# Substitutions in a minibinder against an ArsR/SmtB family transcription factor

The target is an ArsR/SmtB family transcription factor from Halopenitus salinus.

Target sequence: MTSEWDPETVFEMLGSEEVRKILALTNTEPKSAGELADHLSVSQPTVYRRLNVCQEHNLVREETEIDAEGNHRKVYQASLERVTFELIETGFEVNIELRHDPLEDEAFTQ

Starting binder sequence: MSKKKKKSKGKGSISITLYLVGDELEVEVSVDPRPFSPENVVKFVKFLMKFINPDDPDSAEFVMKAISKLFEKVEEEEEEAQ

Every structure and outcome here is a prediction, and none rests on a binding measurement.

## S13R and D58R

Binder Ser13, in the first strand, hydrogen-bonds to target Glu86. Binder Asp58, in the second helix, sits against the like-charged target Glu17.

The pair is predicted to be neutral, so the starting design remains the running best. Both arginines form salt bridges with those glutamates, but binder Phe51 and Phe62 lose some contacts, which may offset the gain.

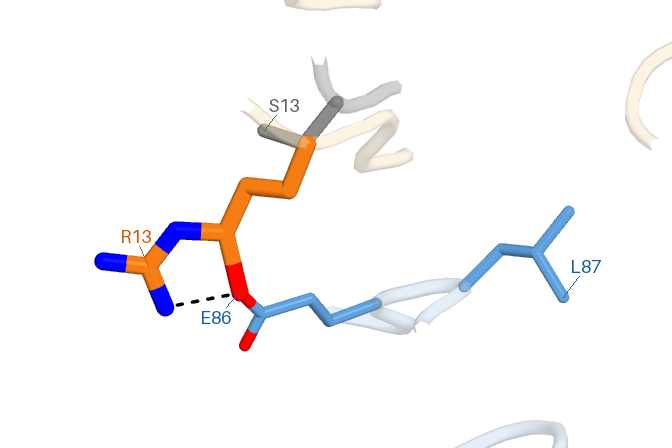
S13R beside target Glu86 and Leu87, with the old side chain gray, the new one orange and target residues blue. Dashes in these pictures mark polar contacts in a single prediction; the description keeps to bonds found in a majority of the models.

## G22V and F62L

Binder Gly22, in a loop, grazes target Ala24, Asn27 and Thr28. Phe62, in the binder's second helix, rests against target Phe11, Leu14, Gly15 and Arg20.

This variant ranks lower and has no reliable modelled pose. Valine may strain a turn that suits glycine, or leucine may fill the helical patch less well.

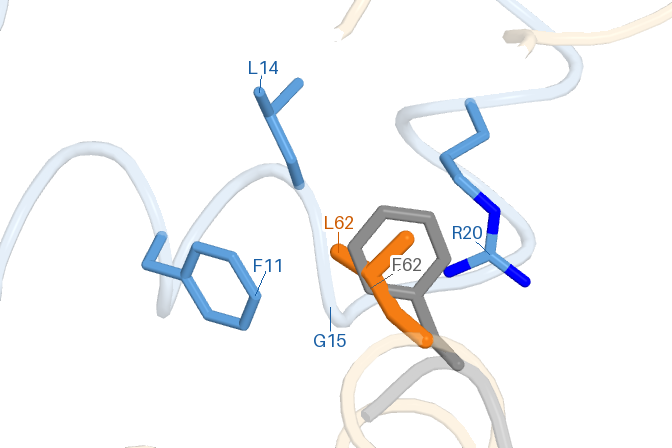
F62L with target Phe11, Leu14, Gly15 and Arg20.

## L25E and D56N

Leu25, in the binder's second strand, leans on target Arg20, while binder loop residue Asp56 skims target Gly15 and Ser16.

The ranking holds level. Glu25 keeps the Arg20 contact and adds a salt bridge, and Asn56 stays peripheral. An exposed ion pair may gain little because it competes with water.

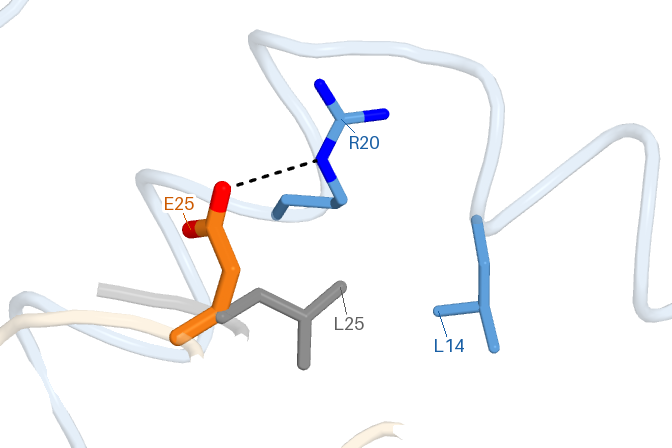
L25E with target Leu14 and Arg20.

## I14A and L25R

Binder Ile14, in the first strand, makes a backbone hydrogen bond with target Leu87. Binder Leu25 contacts target Arg20.

The result is a poorer predicted binder that cannot be placed with confidence. Arg25 could repel target Arg20, and alanine, a weaker strand former than isoleucine, could loosen the strand pairing.

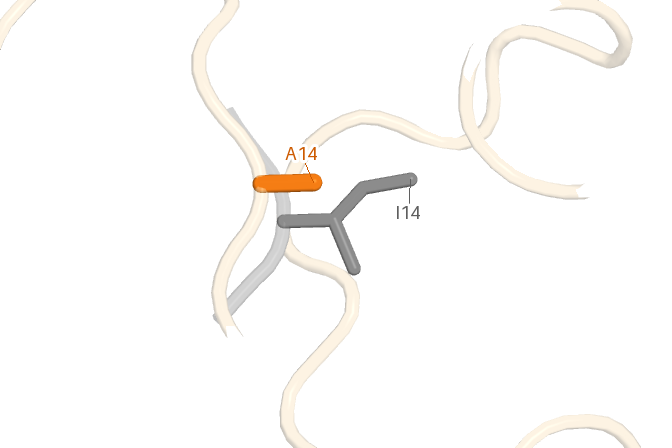
I14A, with no target residue near enough to be drawn.

## K43Y and F62L

Lys43, in the binder's first helix, only brushes target Leu87 and Phe92. Binder Phe62 covers the patch around target Phe11.

In silico, the variant matches the running best. Tyr43 settles against Leu87 and Phe92, and Leu62 keeps all its predecessor's partners except Gly15. This points to G22V as the earlier problem, although tyrosine could be masking a cost of F62L.

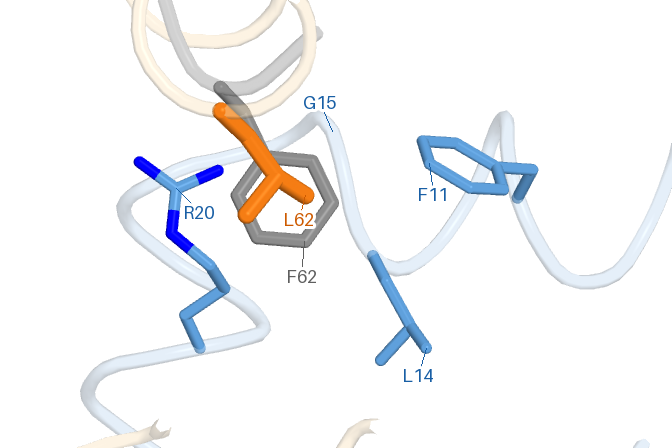
F62L among target Phe11, Leu14, Gly15 and Arg20.

## L18Q and F44D

Binder Leu18, in the first strand, touches target Leu14 and pairs its backbone with target Val83. Phe44, in the binder's first helix, lies against target Leu87 and Phe92.

These substitutions are predicted to be strongly deleterious, and no dependable pose emerges. Both put polar groups against hydrophobic surface, where shedding water is probably costly.

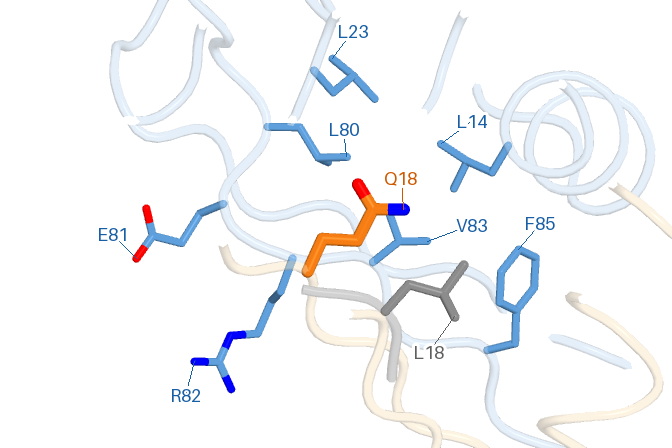
L18Q, with the variant laid onto the earlier design's pose, near target Leu14, Leu23, Leu80, Glu81, Arg82, Val83 and Phe85.

## Y19K and F44D

Binder Tyr19, in the first strand, lies along target Arg82. Binder Phe44 again starts against target Leu87 and Phe92.

The variant ranks about the same. Lys19 makes only glancing contact and Asp44 leaves the interface, but binder Phe47 reaches target Leu87, and binder Leu20 gains a backbone hydrogen bond with target Glu81. Since F44D is tolerated here, L18Q is the likelier source of the previous large drop.

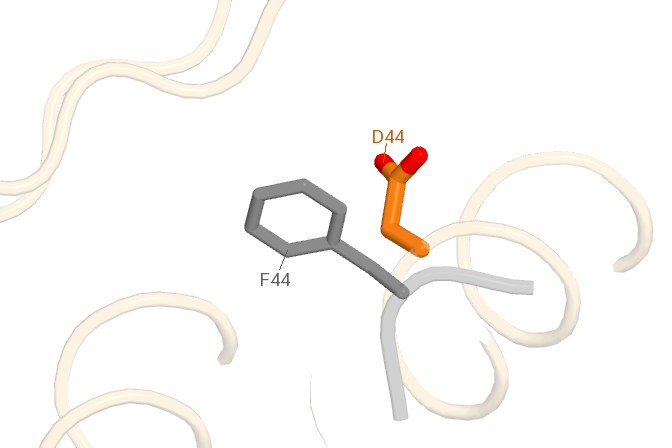
F44D, with the old binder laid onto the new pose and no target residue close enough to draw.

## D23N and F51K

Binder loop residue Asp23 lightly touches target Ala24. Phe51, in the binder's first helix, meets target Glu8, Phe11 and Glu12.

The predicted effect is neutral. Asn23 hydrogen-bonds to target Thr28, while Lys51 retains only Phe11 and forms no salt bridge. The ring at 51 may matter less than its contacts suggest.

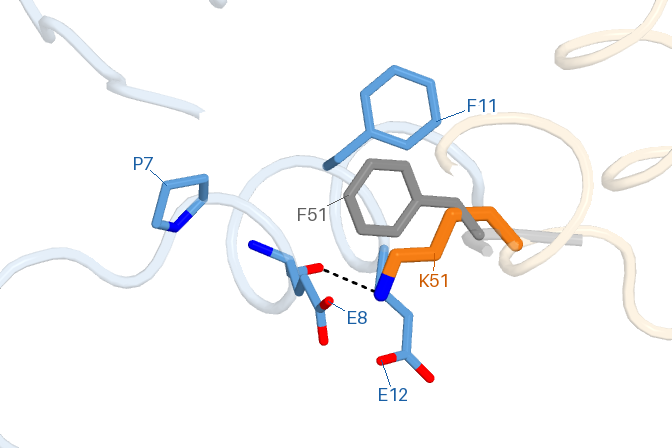
F51K with target Pro7, Glu8, Phe11 and Glu12.

## T17W and N40L

In the binder's first strand, Thr17 contacts target Arg82 and hydrogen-bonds to target Thr84. Asn40, in the binder's first helix, touches target Leu87.

The variant underperforms in silico, and its placement is uncertain. Tryptophan cannot mimic threonine's hydroxyl and may crowd the paired strands, though N40L could equally be responsible.

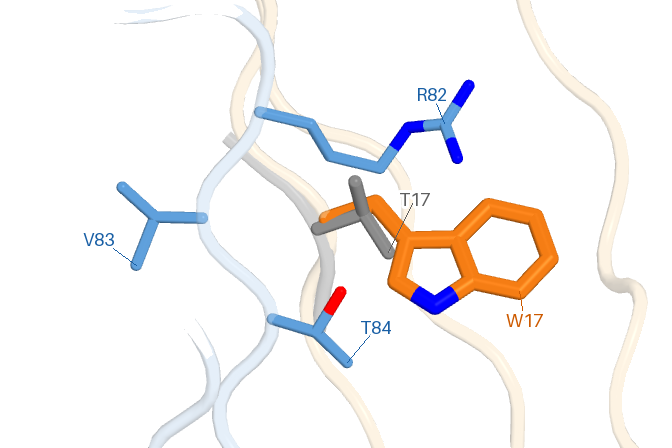
T17W with target Arg82, Val83 and Thr84.

## I16L and Y19T

Binder Ile16, in the first strand, pairs with target Phe85 through its backbone. Binder Tyr19 rests on target Arg82.

This is a better predicted binder and becomes the running best. Leu16 keeps the backbone bond and now nestles against target Phe11 and Phe85. Thr19 hydrogen-bonds to Arg82, and binder Leu20 pairs with target Glu81. Leucine's branching, one carbon farther out, may reach the rings better, while threonine suits a strand; either could supply the gain.

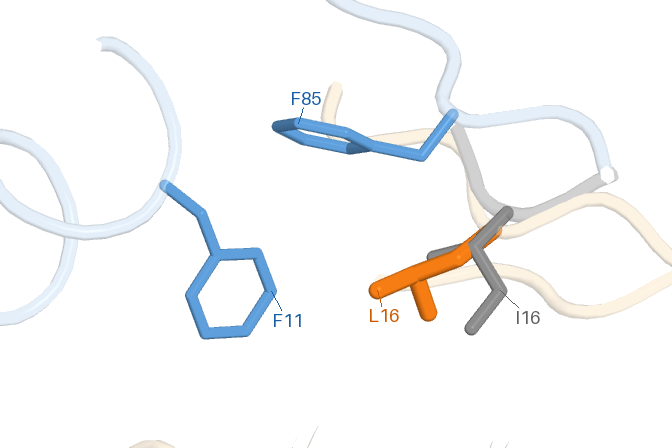
I16L with target Phe11 and Phe85.

## G12A and K43R

Binder Gly12, in the loop before the first strand, has no lasting target contact. Binder Lys43 now lies against target Leu87.

The variant ranks higher, and both substitutions are carried forward. Ala12 touches target Glu86, Arg43 stays on Leu87, and binder Ser13 gains a backbone hydrogen bond with Leu87. Replacing a flexible glycine plausibly orders the strand's start and extends the pairing.

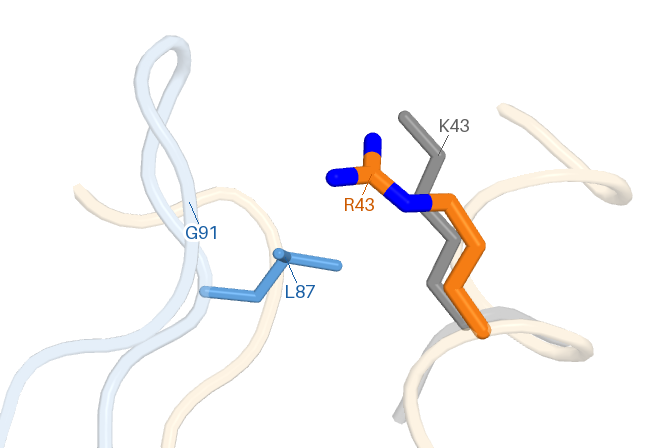
K43R with target Leu87 and Gly91.

## D23G and F51G

Binder Asp23 still only grazes target Ala24, and binder Phe51 spans target Glu8, Phe11 and Glu12.

Together the substitutions are predicted to be beneficial, giving a new running best. Both glycines make only faint contact, and binder Lys50 moves against target Glu8. The contacts explain little here. Glycine may ease the turn at 23, or removing bulk at 51 may let the helix settle.

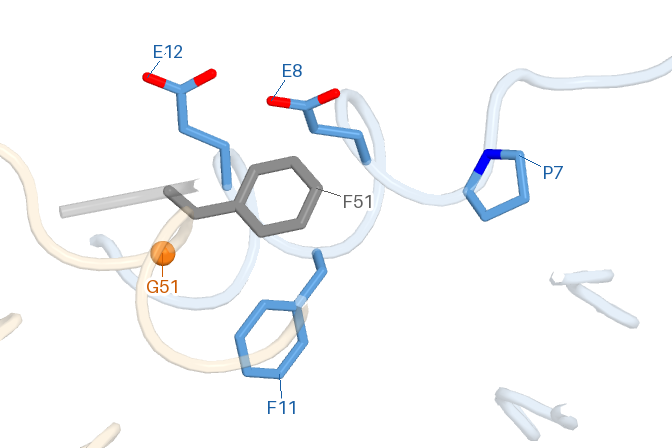
F51G with target Pro7, Glu8, Phe11 and Glu12.

## S13R and D58S

Binder Ser13 hydrogen-bonds to the backbone of target Leu87 through both its main chain and its hydroxyl. Binder Asp58 remains beside target Glu17.

The ranking is essentially unchanged. Arg13 keeps only the main-chain bond, while Ser58 removes the charge clash and bonds to the Glu17 backbone. These effects may cancel, or both may be small.

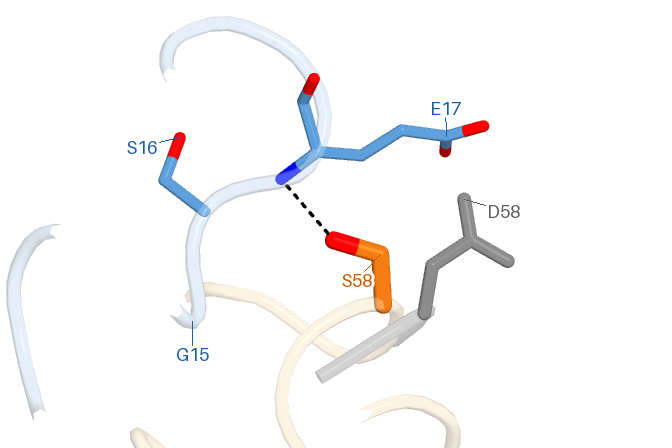
D58S with target Gly15, Ser16 and Glu17.

## S13R and V42Q

Binder Ser13 holds the backbone of target Leu87, whereas Val42, in the binder's first helix, makes no persistent target contact.

This variant performs on a par with the running best in silico. Arg13 preserves the strand pairing and Gln42 stays off the target, suggesting that the serine hydroxyl is dispensable.

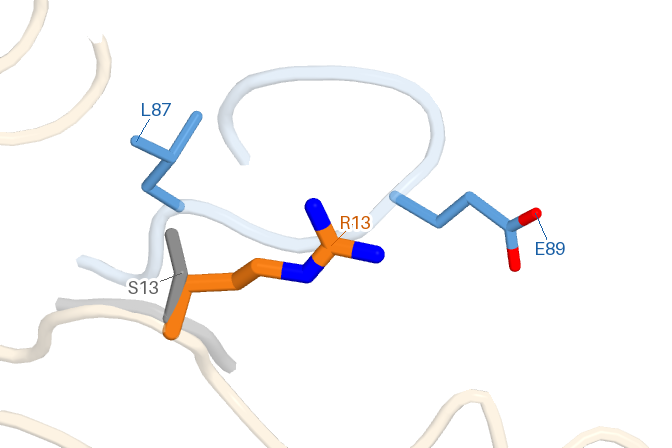
S13R with target Leu87 and Glu89.

## K7D and R43K

Lys7, in the binder's N-terminal tail, has no regular target partner. Binder Arg43 touches target Leu87.

The pair is predicted to make no real difference. Asp7 stays clear of the target, and Lys43 keeps the Leu87 contact. Lysine apparently serves as well as arginine, so G12A probably drove the gain it shared with K43R.

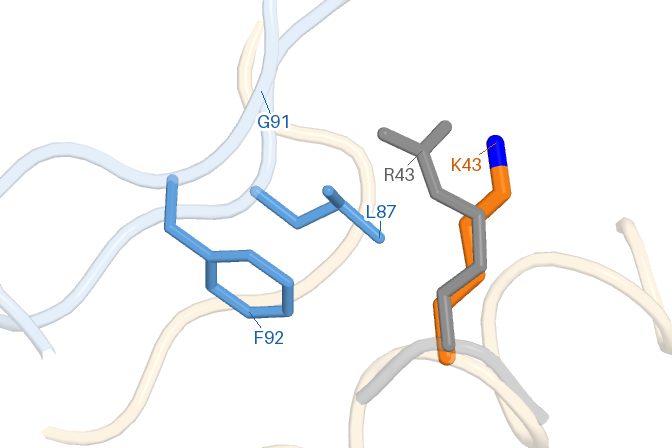
R43K with target Leu87, Gly91 and Phe92.

## D58S and F62Q

Binder Asp58 abuts target Glu17, and binder Phe62 contacts target Phe11, Gly15 and Arg20.

The outcome is a poorer predicted binder. Both new side chains hydrogen-bond to Arg20, but Gln62 loses Phe11 and Gly15. Since D58S was tolerated before, the loss of hydrophobic contact at 62 is the likely cause.

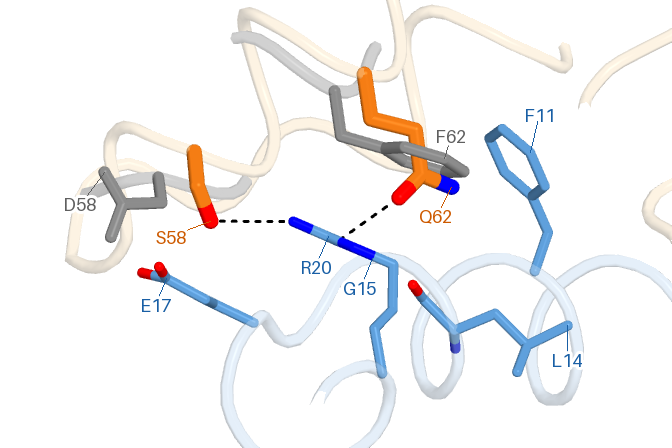
F62Q and D58S with target Phe11, Leu14, Gly15, Glu17 and Arg20.

## D58E and F62M

The same binder residues change: Asp58 beside target Glu17, and Phe62 over target Phe11, Gly15 and Arg20.

This variant ranks lower. Glu58 retains the charge clash, Met62 keeps the ring's partners and adds target Leu14, and binder Leu20 loses target Leu80. The contacts give no clear explanation, though methionine's flexibility or the longer acid may carry a cost.

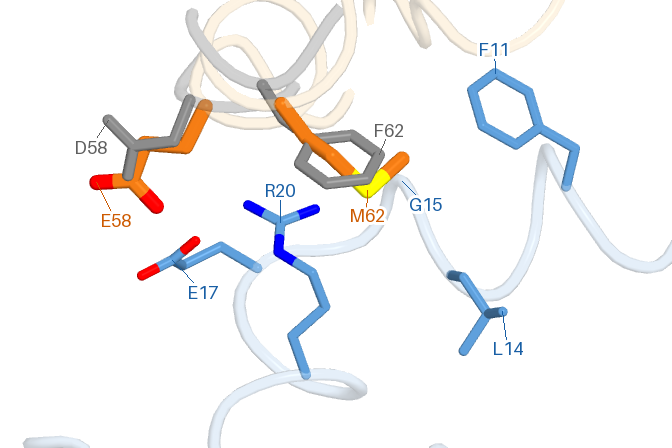
F62M and D58E with target Phe11, Leu14, Gly15, Glu17 and Arg20.

## K5I and S13R

Lys5, in the binder's tail, has no stable target contact. Binder Ser13 bonds to the backbone of target Leu87.

The substitutions are predicted to be neutral. Ile5 just brushes target Ile96, and Arg13 lies against Leu87 while keeping the backbone bond. Both added contacts are probably too peripheral to matter.

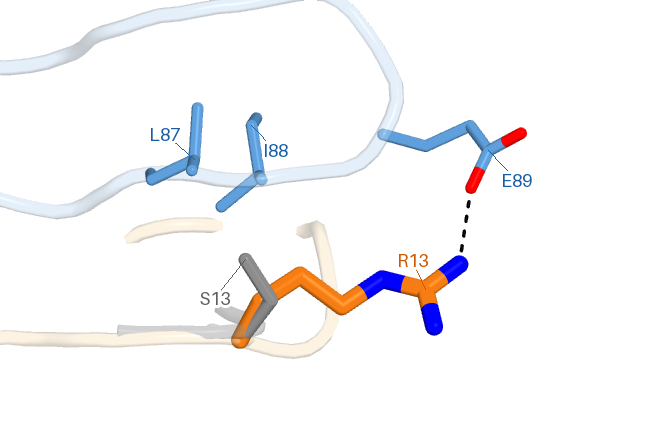
S13R with target Leu87, Ile88 and Glu89.

## The final design

The best design overall carries G12A, I16L, Y19T, D23G, K43R and F51G. It ranks far higher than the start, and its interface is predicted with confidence.

Final binder sequence: MSKKKKKSKGKASISLTLTLVGGELEVEVSVDPRPFSPENVVRFVKFLMKGINPDDPDSAEFVMKAISKLFEKVEEEEEEAQ

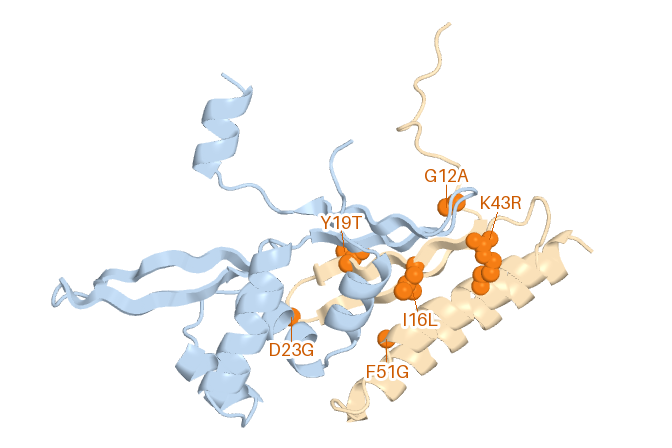
The final complex, with the target pale blue, the binder pale orange and side chains that differ from the start as orange spheres.

## What this target wants from a binder

The predictions favor a strand that pairs with target Glu81, Val83, Phe85 and Leu87, using the backbones of binder residues 20, 18, 16, 14 and 13. Leucines at binder positions 16, 18 and 20 cover the adjoining hydrophobic surface, including target Phe11, Leu14, Leu23, Leu80 and Phe85. Small residues appear to suit the strand's flanks, with alanine at 12 and glycines at 22 and 23, while threonines at 17 and 19 lie near target Arg82.

From the binder's helices, Phe47, Leu48 and Phe62 surround target Phe11. Position 62 seems to need a hydrophobic side chain, with phenylalanine the safest choice, whereas rings at 44 and 51 appear dispensable. Added salt bridges at 13, 25 and 58 bring no predicted gain.

The predictions argue most against polar residues at binder positions 18 and 62, and more tentatively against valine at 22. I14A with L25R and T17W with N40L are also disfavored, though neither pair reveals which member is responsible.